Mutations in a minibinder against DNA translocase FtsK

The starting design is an 81-residue, three-helix minibinder that rests against the FtsK domain of the Pseudomonas aeruginosa DNA translocase FtsK, mostly through its second and third helices.

Target sequence: GRPIITDLAKMPHLLVAGTTGSGKSVGVNAMLLSILFKSTPSEARLIMIDPKMLELSIYEGIPHLLCPVVTDMKEAANALRWSVAEMERRYRLMAAMGVRNLAGFNRKVKDAEEAGTPLTDPLFRRESPDDEPPQLSTLPTIVVVVDEFADMMMIVGKKVEELIARIAQKARAAGIHLILATQRPSVDVITGLIKANIPTRIAFQVSSKIDSR

Starting design: SLEEEVREKFEDLLEFIEDNRDRLEAKMAKKFGGNPADGKKIIRVLIRVVKNAAEEISEFALEIFEFLEDLLQDFLKKQLQ

A model of the two together, with the target as the first chain:
């Protein structure tokens, strides 16, 4: 069998650690290519955070990106805040639609379109009699990739850790996933809060089909 | 050596991608909504990833390189069948 992770629904959040020359970069790129090969931009979107401008700049301009590759630390923190807000919005949509996860939401929207009775946004608040609710569309899976999150932890600090924990705790049902990579797998970077909330971890130094060193 | 064998597989893969580039770009563009620029960008990314991997091959990480090569072979076969 192939032990490589190619289905994010089975492993909603992933921590990838490895030193230079360990295969971490190749592993991250393999996962990203798998997403691109399996998904259209309507099915999956990417937020890429590359503070060192070393690993993810090659992806600039692909249609799956929600925004240009993020290299500024303030903008990286903003991208995480946006991800939390989108997660919360998706939870409100799912509750209003009586569904348990993104797949259920998308199925319900698609079935209604096929039946000729398209759904409208249940969260819309009319401010005038002429306002009409917008039609709902299916929502893509969103994958947030951080190439070296140690830099964010060091420069932005505990806010990053808290945002990651919030996403890791609840975002799976909302179709929002994390790939966190680091060359510095220290206790200050891979904290207890991170470990508790991201149980799936790949270390490129063990004798598995992904590991090296 | 195993490292040389894996590097040769990546070089063969690059040659195959370049030989079929127009078909691959067209298939990707169709998959992503018909914009030719999107197809070109995805194949450019693919080529760059393969080139970078070939430059980084290390006997300490051959398993992940072999996985990447297998992934790409499976993808390319599906696109060109």
């Amino acid at each position: 069998g192939r032990p490589i992770i190619t289905d994010l629904a089975k492993m909603p959040h992933l921590l990838v650690a490895g030193t230079t020359g360990s295969g971490k970069s190749v592993g991250v790129n393999a996962m990203l290519l798998s997403i691109l090969f399996k998904s259209t931009p309507s099915e999956a979107r990417l937020i890429m955070i590359d503070p060192k401008m070393l690993e993810l700049s090659i992806y600039e301009g692909i249609p799956h990106l929600l925004c240009p590759v993020v290299t500024d630390m303030k903008e990286a923190a903003n991208a995480l805040r946006w991800s939390v807000a989108e997660m919360e919005r998706r939870y409100r949509l799912m509750a209003a639609m009586g569904v348990r996860n993104l797949a259920g939401f998308n199925r319900k929207v698609k079935d209604a379109e096929e039946a000729g009775t398209p759904l409208t946004d249940p969260l819309f608040r009319r401010e005038s009699p002429d306002d009409e609710p917008p039609q709902l569309s299916t929502l893509p899976t969103i994958v947030v990739v951080v190439d070296e999150f140690a830099d964010m932890m060091m420069i932005v600090g505990k806010k990053v850790e808290e945002l990651i924990a919030r996403i890791a705790q609840k975002a799976r049902a909302a179709g929002i996933h994390l790939i966190l990579a680091t060359q510095r797998p220290s206790v200050d970077v891979i904290t207890g809060l991170i470990k508790a909330n991201i149980p799936t971890r790949i270390a490129f130094q063990v004798s598995s089909k992904i590991d090296s060193r | 050596s195993l490292e040389e064998e894996v590097r040769e597989k990546f070089e063969d893969l690059l040659e195959f991608i370049e030989d079929n580039r127009d078909r691959l770009e067209a298939k990707m563009a169709k998959k992503f909504g018909g914009n030719p620029a999107d197809g070109k960008k995805i194949i450019r990314v693919l080529i760059r990833v393969v080139k970078n991997a070939a430059e980084e091959i290390s006997e300490f990480a051959l398993e992940i390189f072999e996985f990447l090569e297998d992934l790409l072979q499976d993808f390319l076969k599906k696109q060109l069948q």

On binder helix 1, K31 hydrogen-bonds to the backbone of target F37, and F32 lies against target T40, P41, P63 and H64. Helix 2 follows target residues I58 to P63 and places its V49 against target N29 and L33. Helix 3 runs along a target helix, with binder I64, F65 and L68 meeting target V26, and binder L72 and F75 meeting target F37. All structures and effects on binding described here come from computation, not experiment. Each mutant is made from and compared with the working design, the best one so far.

1. Binder I47, on helix 2, has no lasting contact with the target. Should I47V go into an affinity-maturation round? It is optional; predicted binding seems unaffected, and the working design keeps I47. Valine also stays clear of the target, which probably explains why losing a methyl group matters little.

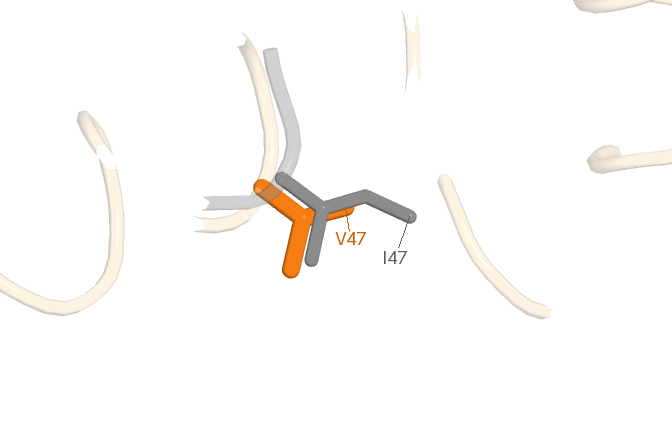
I47V, with the old side chain gray and the new one orange; target residues, blue in close-ups, are too distant to appear here. Each close-up shows one of several predicted models, with close polar atoms joined by dashes; the text counts only contacts that most of the models share.

2. Binder L72, on helix 3, rests against target F37. Does L72D do anything to binding at all? Yes, it greatly weakens predicted binding, so L72 stays. Aspartate makes no stable target contact, and the binder shifts, bringing its M28, I42 and L46 against target F37. The likely cause is that a short, charged side chain is costly to bury and cannot replace leucine against an aromatic ring.

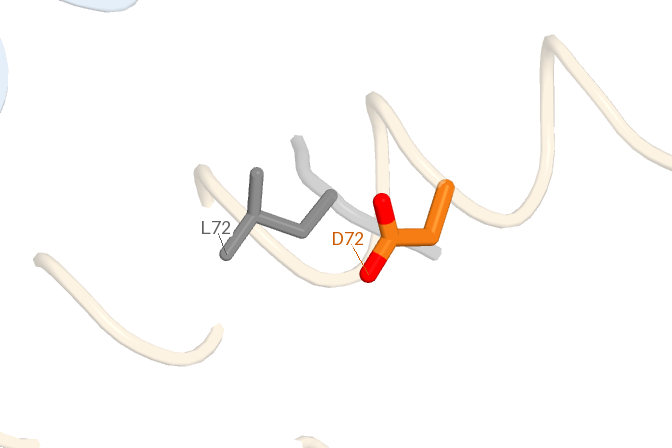
L72D, with the old binder overlaid on the new pose and no target residue near enough to draw.

3. Binder F32 touches target T40, P41, P63 and H64, binder V49 touches target N29 and L33, and binder F60 has no regular partner. Do F32H, V49E and F60Q together reduce affinity? Yes, predicted affinity slips slightly, and the mutant is set aside. In a shifted pose, H32 keeps only target P63 and H64, E49 adds a hydrogen bond to target N29, and Q60 reaches target F204. A charge beside the target's nonpolar L33 may cost more than the bond returns, though no mutation can be singled out.

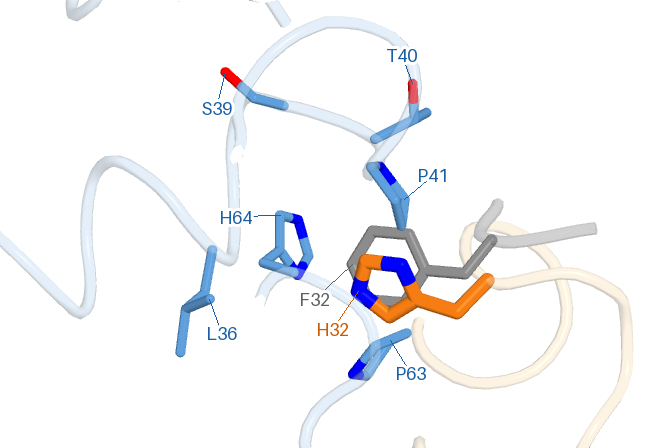
F32H among target L36, S39, T40, P41, P63 and H64.

4. Binder A61, early in helix 3, only grazes target S22 and G23. Does A61S leave binding intact? Yes, and it is predicted to improve it, so S61 enters the working design. Serine brushes the same residues just as lightly. A small hydroxyl may suit this loop's polar groups, but the contacts do not explain the gain.

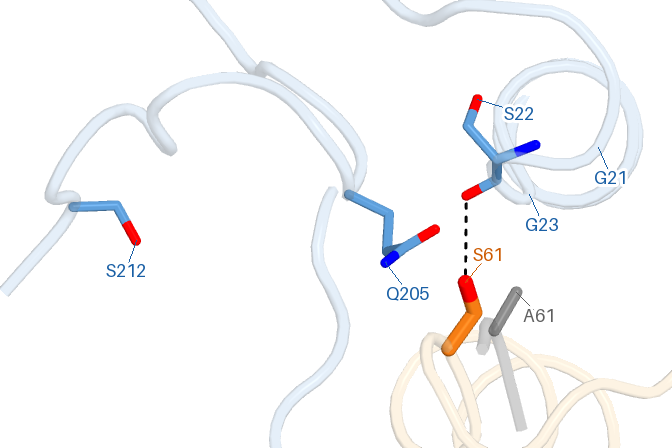
A61S with target G21, S22, G23, Q205 and S212.

5. Binder S58, in the loop before helix 3, has no persistent target contact. Is the S58T mutant expected to keep, gain or lose binding? It is expected to keep it, and the working design is unchanged. Threonine skims target G21, and hydrogen bonds rearrange elsewhere. The extra methyl group probably buries too little surface to matter.

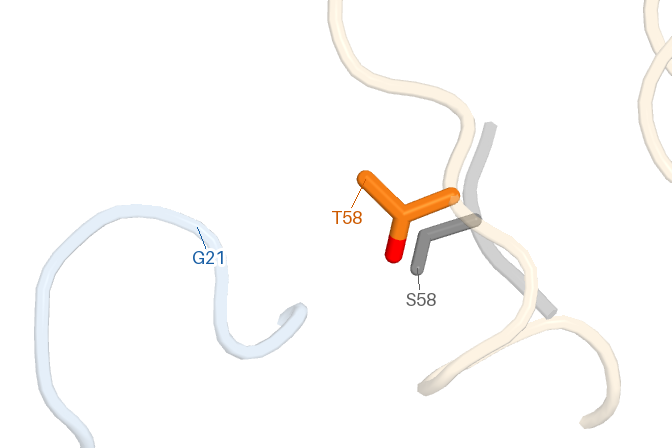
S58T beside target G21.

6. Binder F67, on helix 3, leans on target A30. Is F67D likely to hurt the interaction? No, the modelled interaction stays about the same, and this mutant is not adopted. Aspartate touches target I5 instead. The ring's contact with target A30 therefore seems dispensable, and the position appears to tolerate a charge.

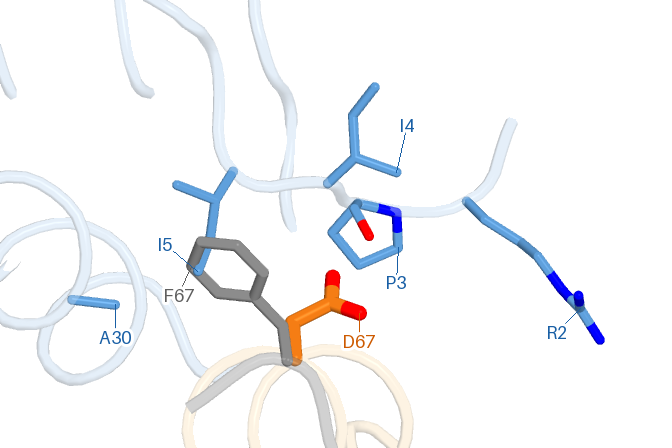
F67D with target R2, P3, I4, I5 and A30.

7. Binder A53, on helix 2, lies just within reach of target V26. Does A53W belong in an affinity-maturation round? No; it is predicted to undermine binding, so A53 stays. Tryptophan spreads over target V26, N29, A30 and L33, but binder V49 loses target N29, and binder I64 loses target V26 and G27. The bulky ring probably crowds its neighbours off the target helix.

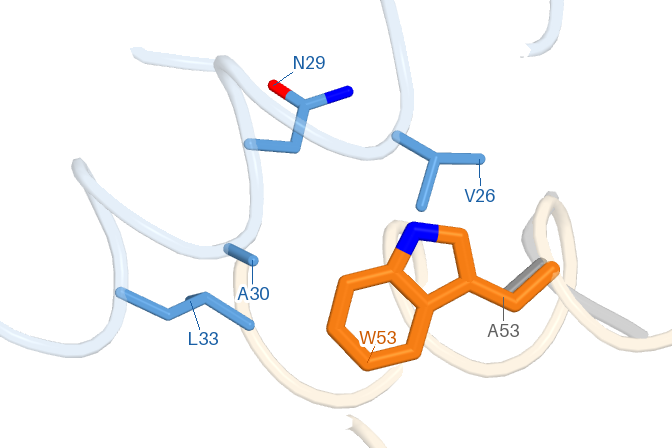
A53W with target V26, N29, A30 and L33.

8. On binder helix 3, F60 grazes target S22 and Q205, F65 touches target V26, and F67 touches target A30. Do F60E, F65H and F67D together do anything to binding? Yes, they strengthen predicted binding, and all three are carried forward. Binder E60 brushes target G21 and S22, H65 keeps target V26, and D67 meets target P3. Polar side chains may suit this edge of the interface. F67D alone is neutral, which points to the other mutations or to the combination.

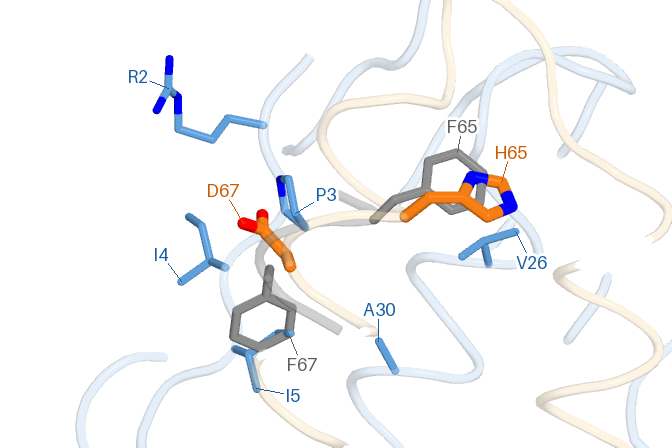
F67D and F65H with target R2, P3, I4, I5, V26 and A30.

9. Binder F10 has no stable target contact, S58 now hydrogen-bonds to the backbone of target G21, and I64 sits against target G23 and V26. Do F10L, S58T and I64V reduce affinity? No, predicted affinity holds steady, and the working design stands. L10 remains off the interface, T58 keeps the bond and rests on target G21, and V64 adds target I4 and F204. These conservative mutations seem to preserve the fit.

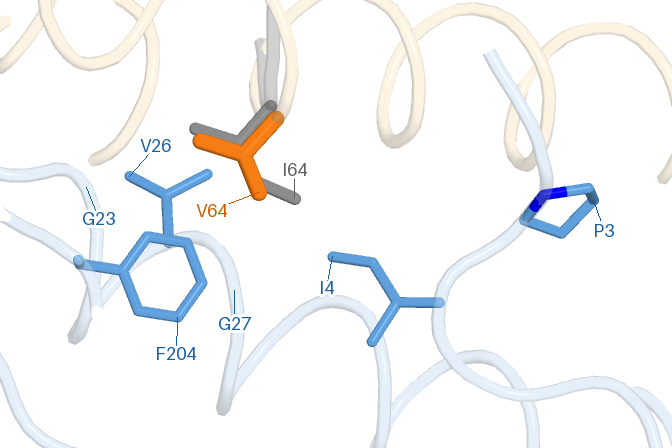
I64V with target P3, I4, G23, V26, G27 and F204.

10. Binder V49 contacts target N29 and L33, S61 skims target S22 and G23, and H65 meets target V26. Do V49S, S61T and H65F leave binding intact? No, they severely impair predicted binding and are dropped. S49 retains only target L33, T61 presses on target S22, and F65 stays on target V26, while binder S58 loses its bond to target G21. Less nonpolar surface at position 49, crowding at 61 or the return of phenylalanine at 65 could each contribute.

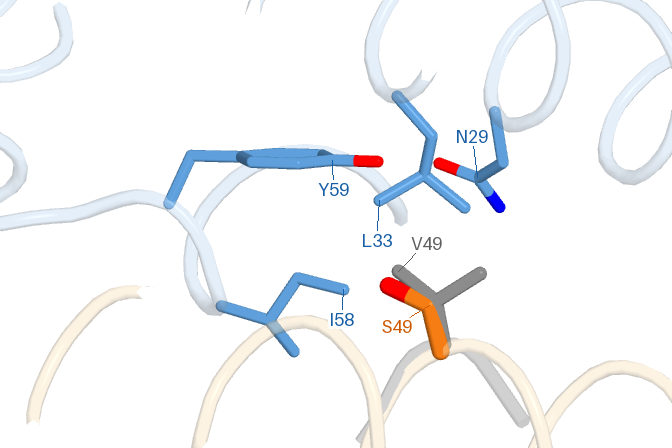
V49S with target N29, L33, I58 and Y59.

11. Binder K31 hydrogen-bonds to the backbone of target F37 and touches T40, binder F32 covers target T40, P41, P63 and H64, and binder S58 bonds to target G21. Is a mutant with K31R, F32N and S58T expected to keep, gain or lose binding? It is predicted to keep it, so the working design remains. R31 bonds to the target backbone at L36, F37 and S39, N32 retains target P41 and P63, and T58 keeps its bond. Arginine's added bonds may offset the lost ring, or neither change may matter much.

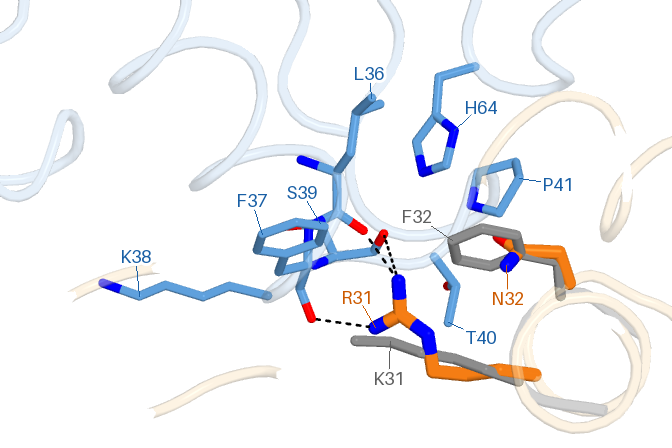
K31R and F32N with target L36, F37, K38, S39, T40, P41 and H64.

12. On binder helix 2, D38 touches target P63, while R44 has no consistent target partner. Are D38L and R44M likely to hurt the interaction? No, it is computed to stay about the same, and neither is retained. L38 still touches target P63, and M44 finds no target partner, suggesting that neither charge is essential.

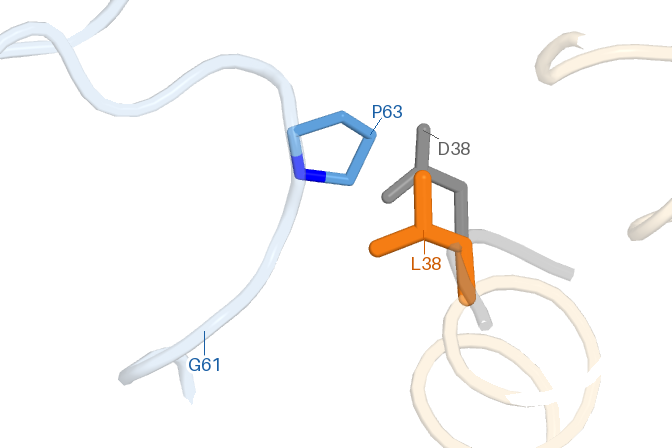
D38L beside target G61 and P63.

13. Binder F32 lies on target T40, P41, P63 and H64, binder E60 grazes target G21 and S22, and binder E69 is off the interface. Should F32N, E60F and E69M go into affinity maturation? They are optional; predicted binding seems unaffected, and they are left out. N32 holds only target P41, F60 meets target V206 and S207, and M69 stays clear. Gains and losses may cancel, or these positions may simply be permissive.

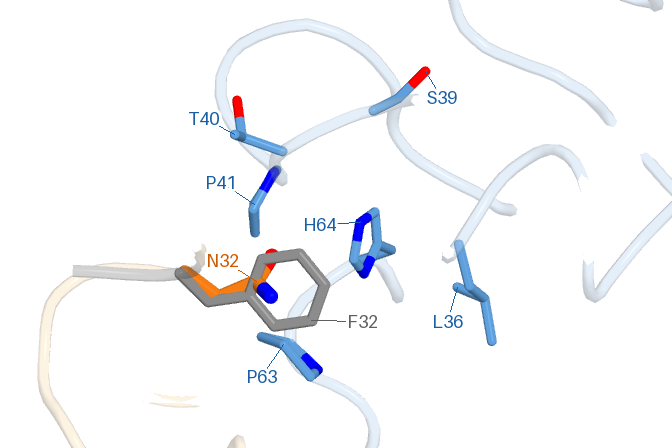
F32N with target L36, S39, T40, P41, P63 and H64.

14. Binder D38 rests on target P63, binder E60 brushes target G21 and S22, and binder L68 contacts target A30. Do D38W, E60H and L68M do anything to binding at all? Not really; the set is predicted to be neutral and is not kept. W38 stays on target P63, H60 touches target V206 and bonds to the backbone of target S207, and M68 spans target V26, N29 and A30. Flexible, nonpolar methionine plausibly does leucine's job.

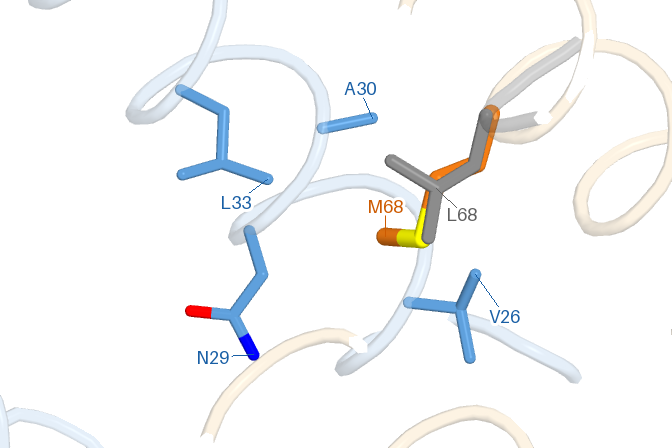
L68M with target V26, N29, A30 and L33.

15. Binder K41, on helix 2, touches target G61, and binder I64 meets target G23 and V26. Do K41A and I64V reduce affinity? No, predicted affinity rises slightly, and both join the working design. A41 rests on target I62, V64 adds target F204, and binder R44 gains a hydrogen bond to the backbone of target I58. Smaller side chains may let the helices settle more snugly, although neither mutation is tested alone.

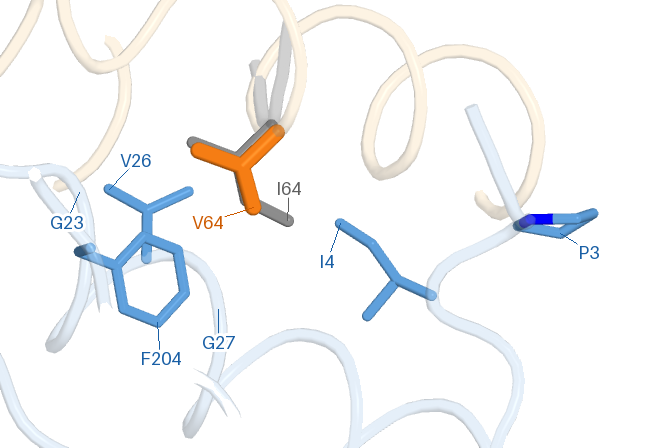
I64V among target P3, I4, G23, V26, G27 and F204.

16. Binder V64 lies against target G23, V26 and F204. Does V64F leave binding intact? Yes, predicted binding is essentially untouched, and V64 stays. Phenylalanine keeps target F204 but trades the other partners for target P3 and S208. There seems to be room for a larger nonpolar group to point elsewhere, with no net benefit.

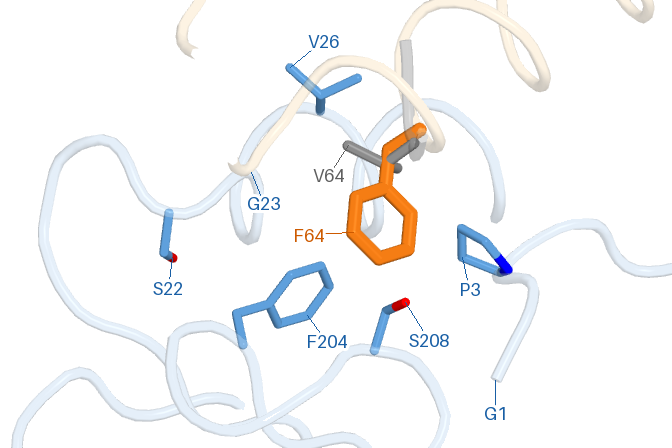
V64F with target G1, P3, S22, G23, V26, F204 and S208.

17. Binder V49 touches target N29 and L33, A53 grazes target V26, and L68 lies on target V26 and A30. Is a mutant with V49F, A53F and L68Y expected to keep, gain or lose binding? It is expected to lose a great deal and is discarded. F49 keeps valine's partners, F53 presses on target V26, and Y68 retains only target A30. The binder shifts, and its S58 loses the bond to target G21. Together, the three rings probably overfill the space along the target helix.

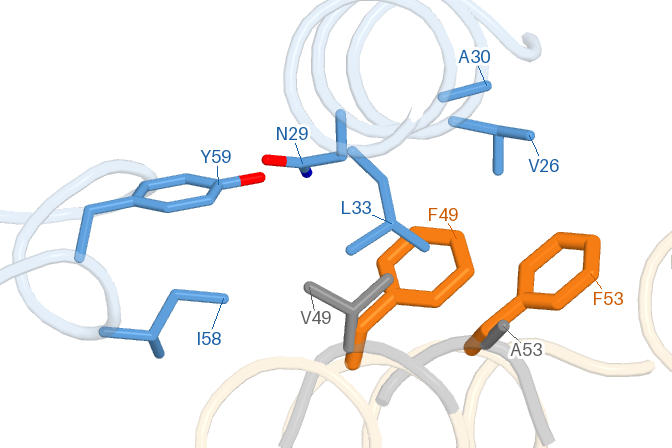
V49F and A53F with target V26, N29, A30, L33, I58 and Y59.

18. Binder K31 hydrogen-bonds to the backbone of target F37, while binder R23 and E69 have no lasting target contact. Are R23K, K31Q and E69F likely to hurt the interaction? No, it is predicted to stay much the same, and the working design is unchanged. Q31 loses the bond and only skims target T40, while K23 and F69 remain off the interface. That hydrogen bond seems to contribute little.

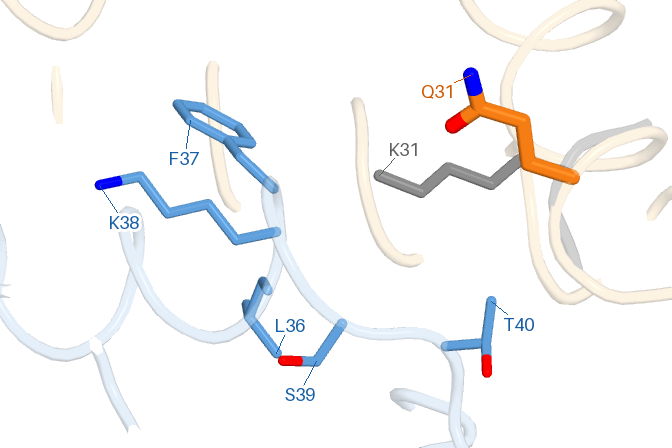
K31Q with target L36, F37, K38, S39 and T40.

The best design overall is mutant 15, which carries K41A, F60E, A61S, I64V, F65H and F67D. It is predicted to bind far better than the starting design, and its interface is modelled with confidence.

Final design: SLEEEVREKFEDLLEFIEDNRDRLEAKMAKKFGGNPADGKAIIRVLIRVVKNAAEEISEESLEVHEDLEDLLQDFLKKQLQ

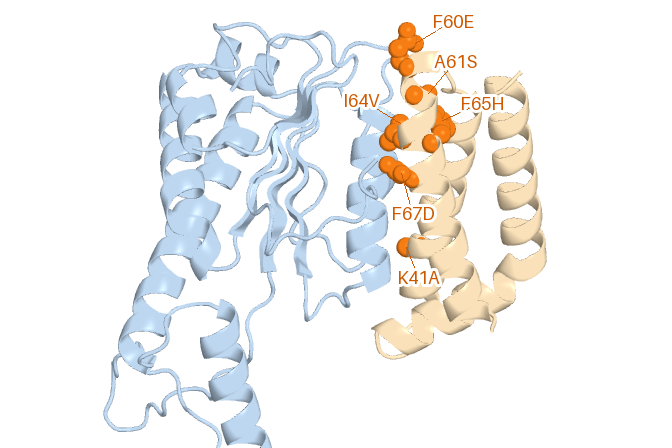
The whole final complex, with the target pale blue, the binder pale orange and side chains that differ from the start as orange spheres.

The predictions favor a binder that lays a close-fitting nonpolar surface along the target helix from V26 to F37. Binder L71, L72 and F75 gather around target F37, with the clearest evidence for keeping position 72 hydrophobic. Binder V49 covers target N29 and L33, and every mutant replacing it fares worse, though always alongside other mutations. Position 68 suits leucine or methionine against target V26 and A30, while 64 accepts valine, isoleucine or phenylalanine.

Around this core, the predictions favor a small alanine at binder position 53 and serine at 61, beside target S22 and G23. They also favor the polar binder set E60, H65 and D67 and, slightly, the pairing of A41 with V64. Binder positions 31, 32, 38 and 58 appear more forgiving. The changes to avoid are an aspartate at 72, facing target F37, and bulky rings crowded against the target helix, whether at 53 alone or at 49, 53 and 68 together.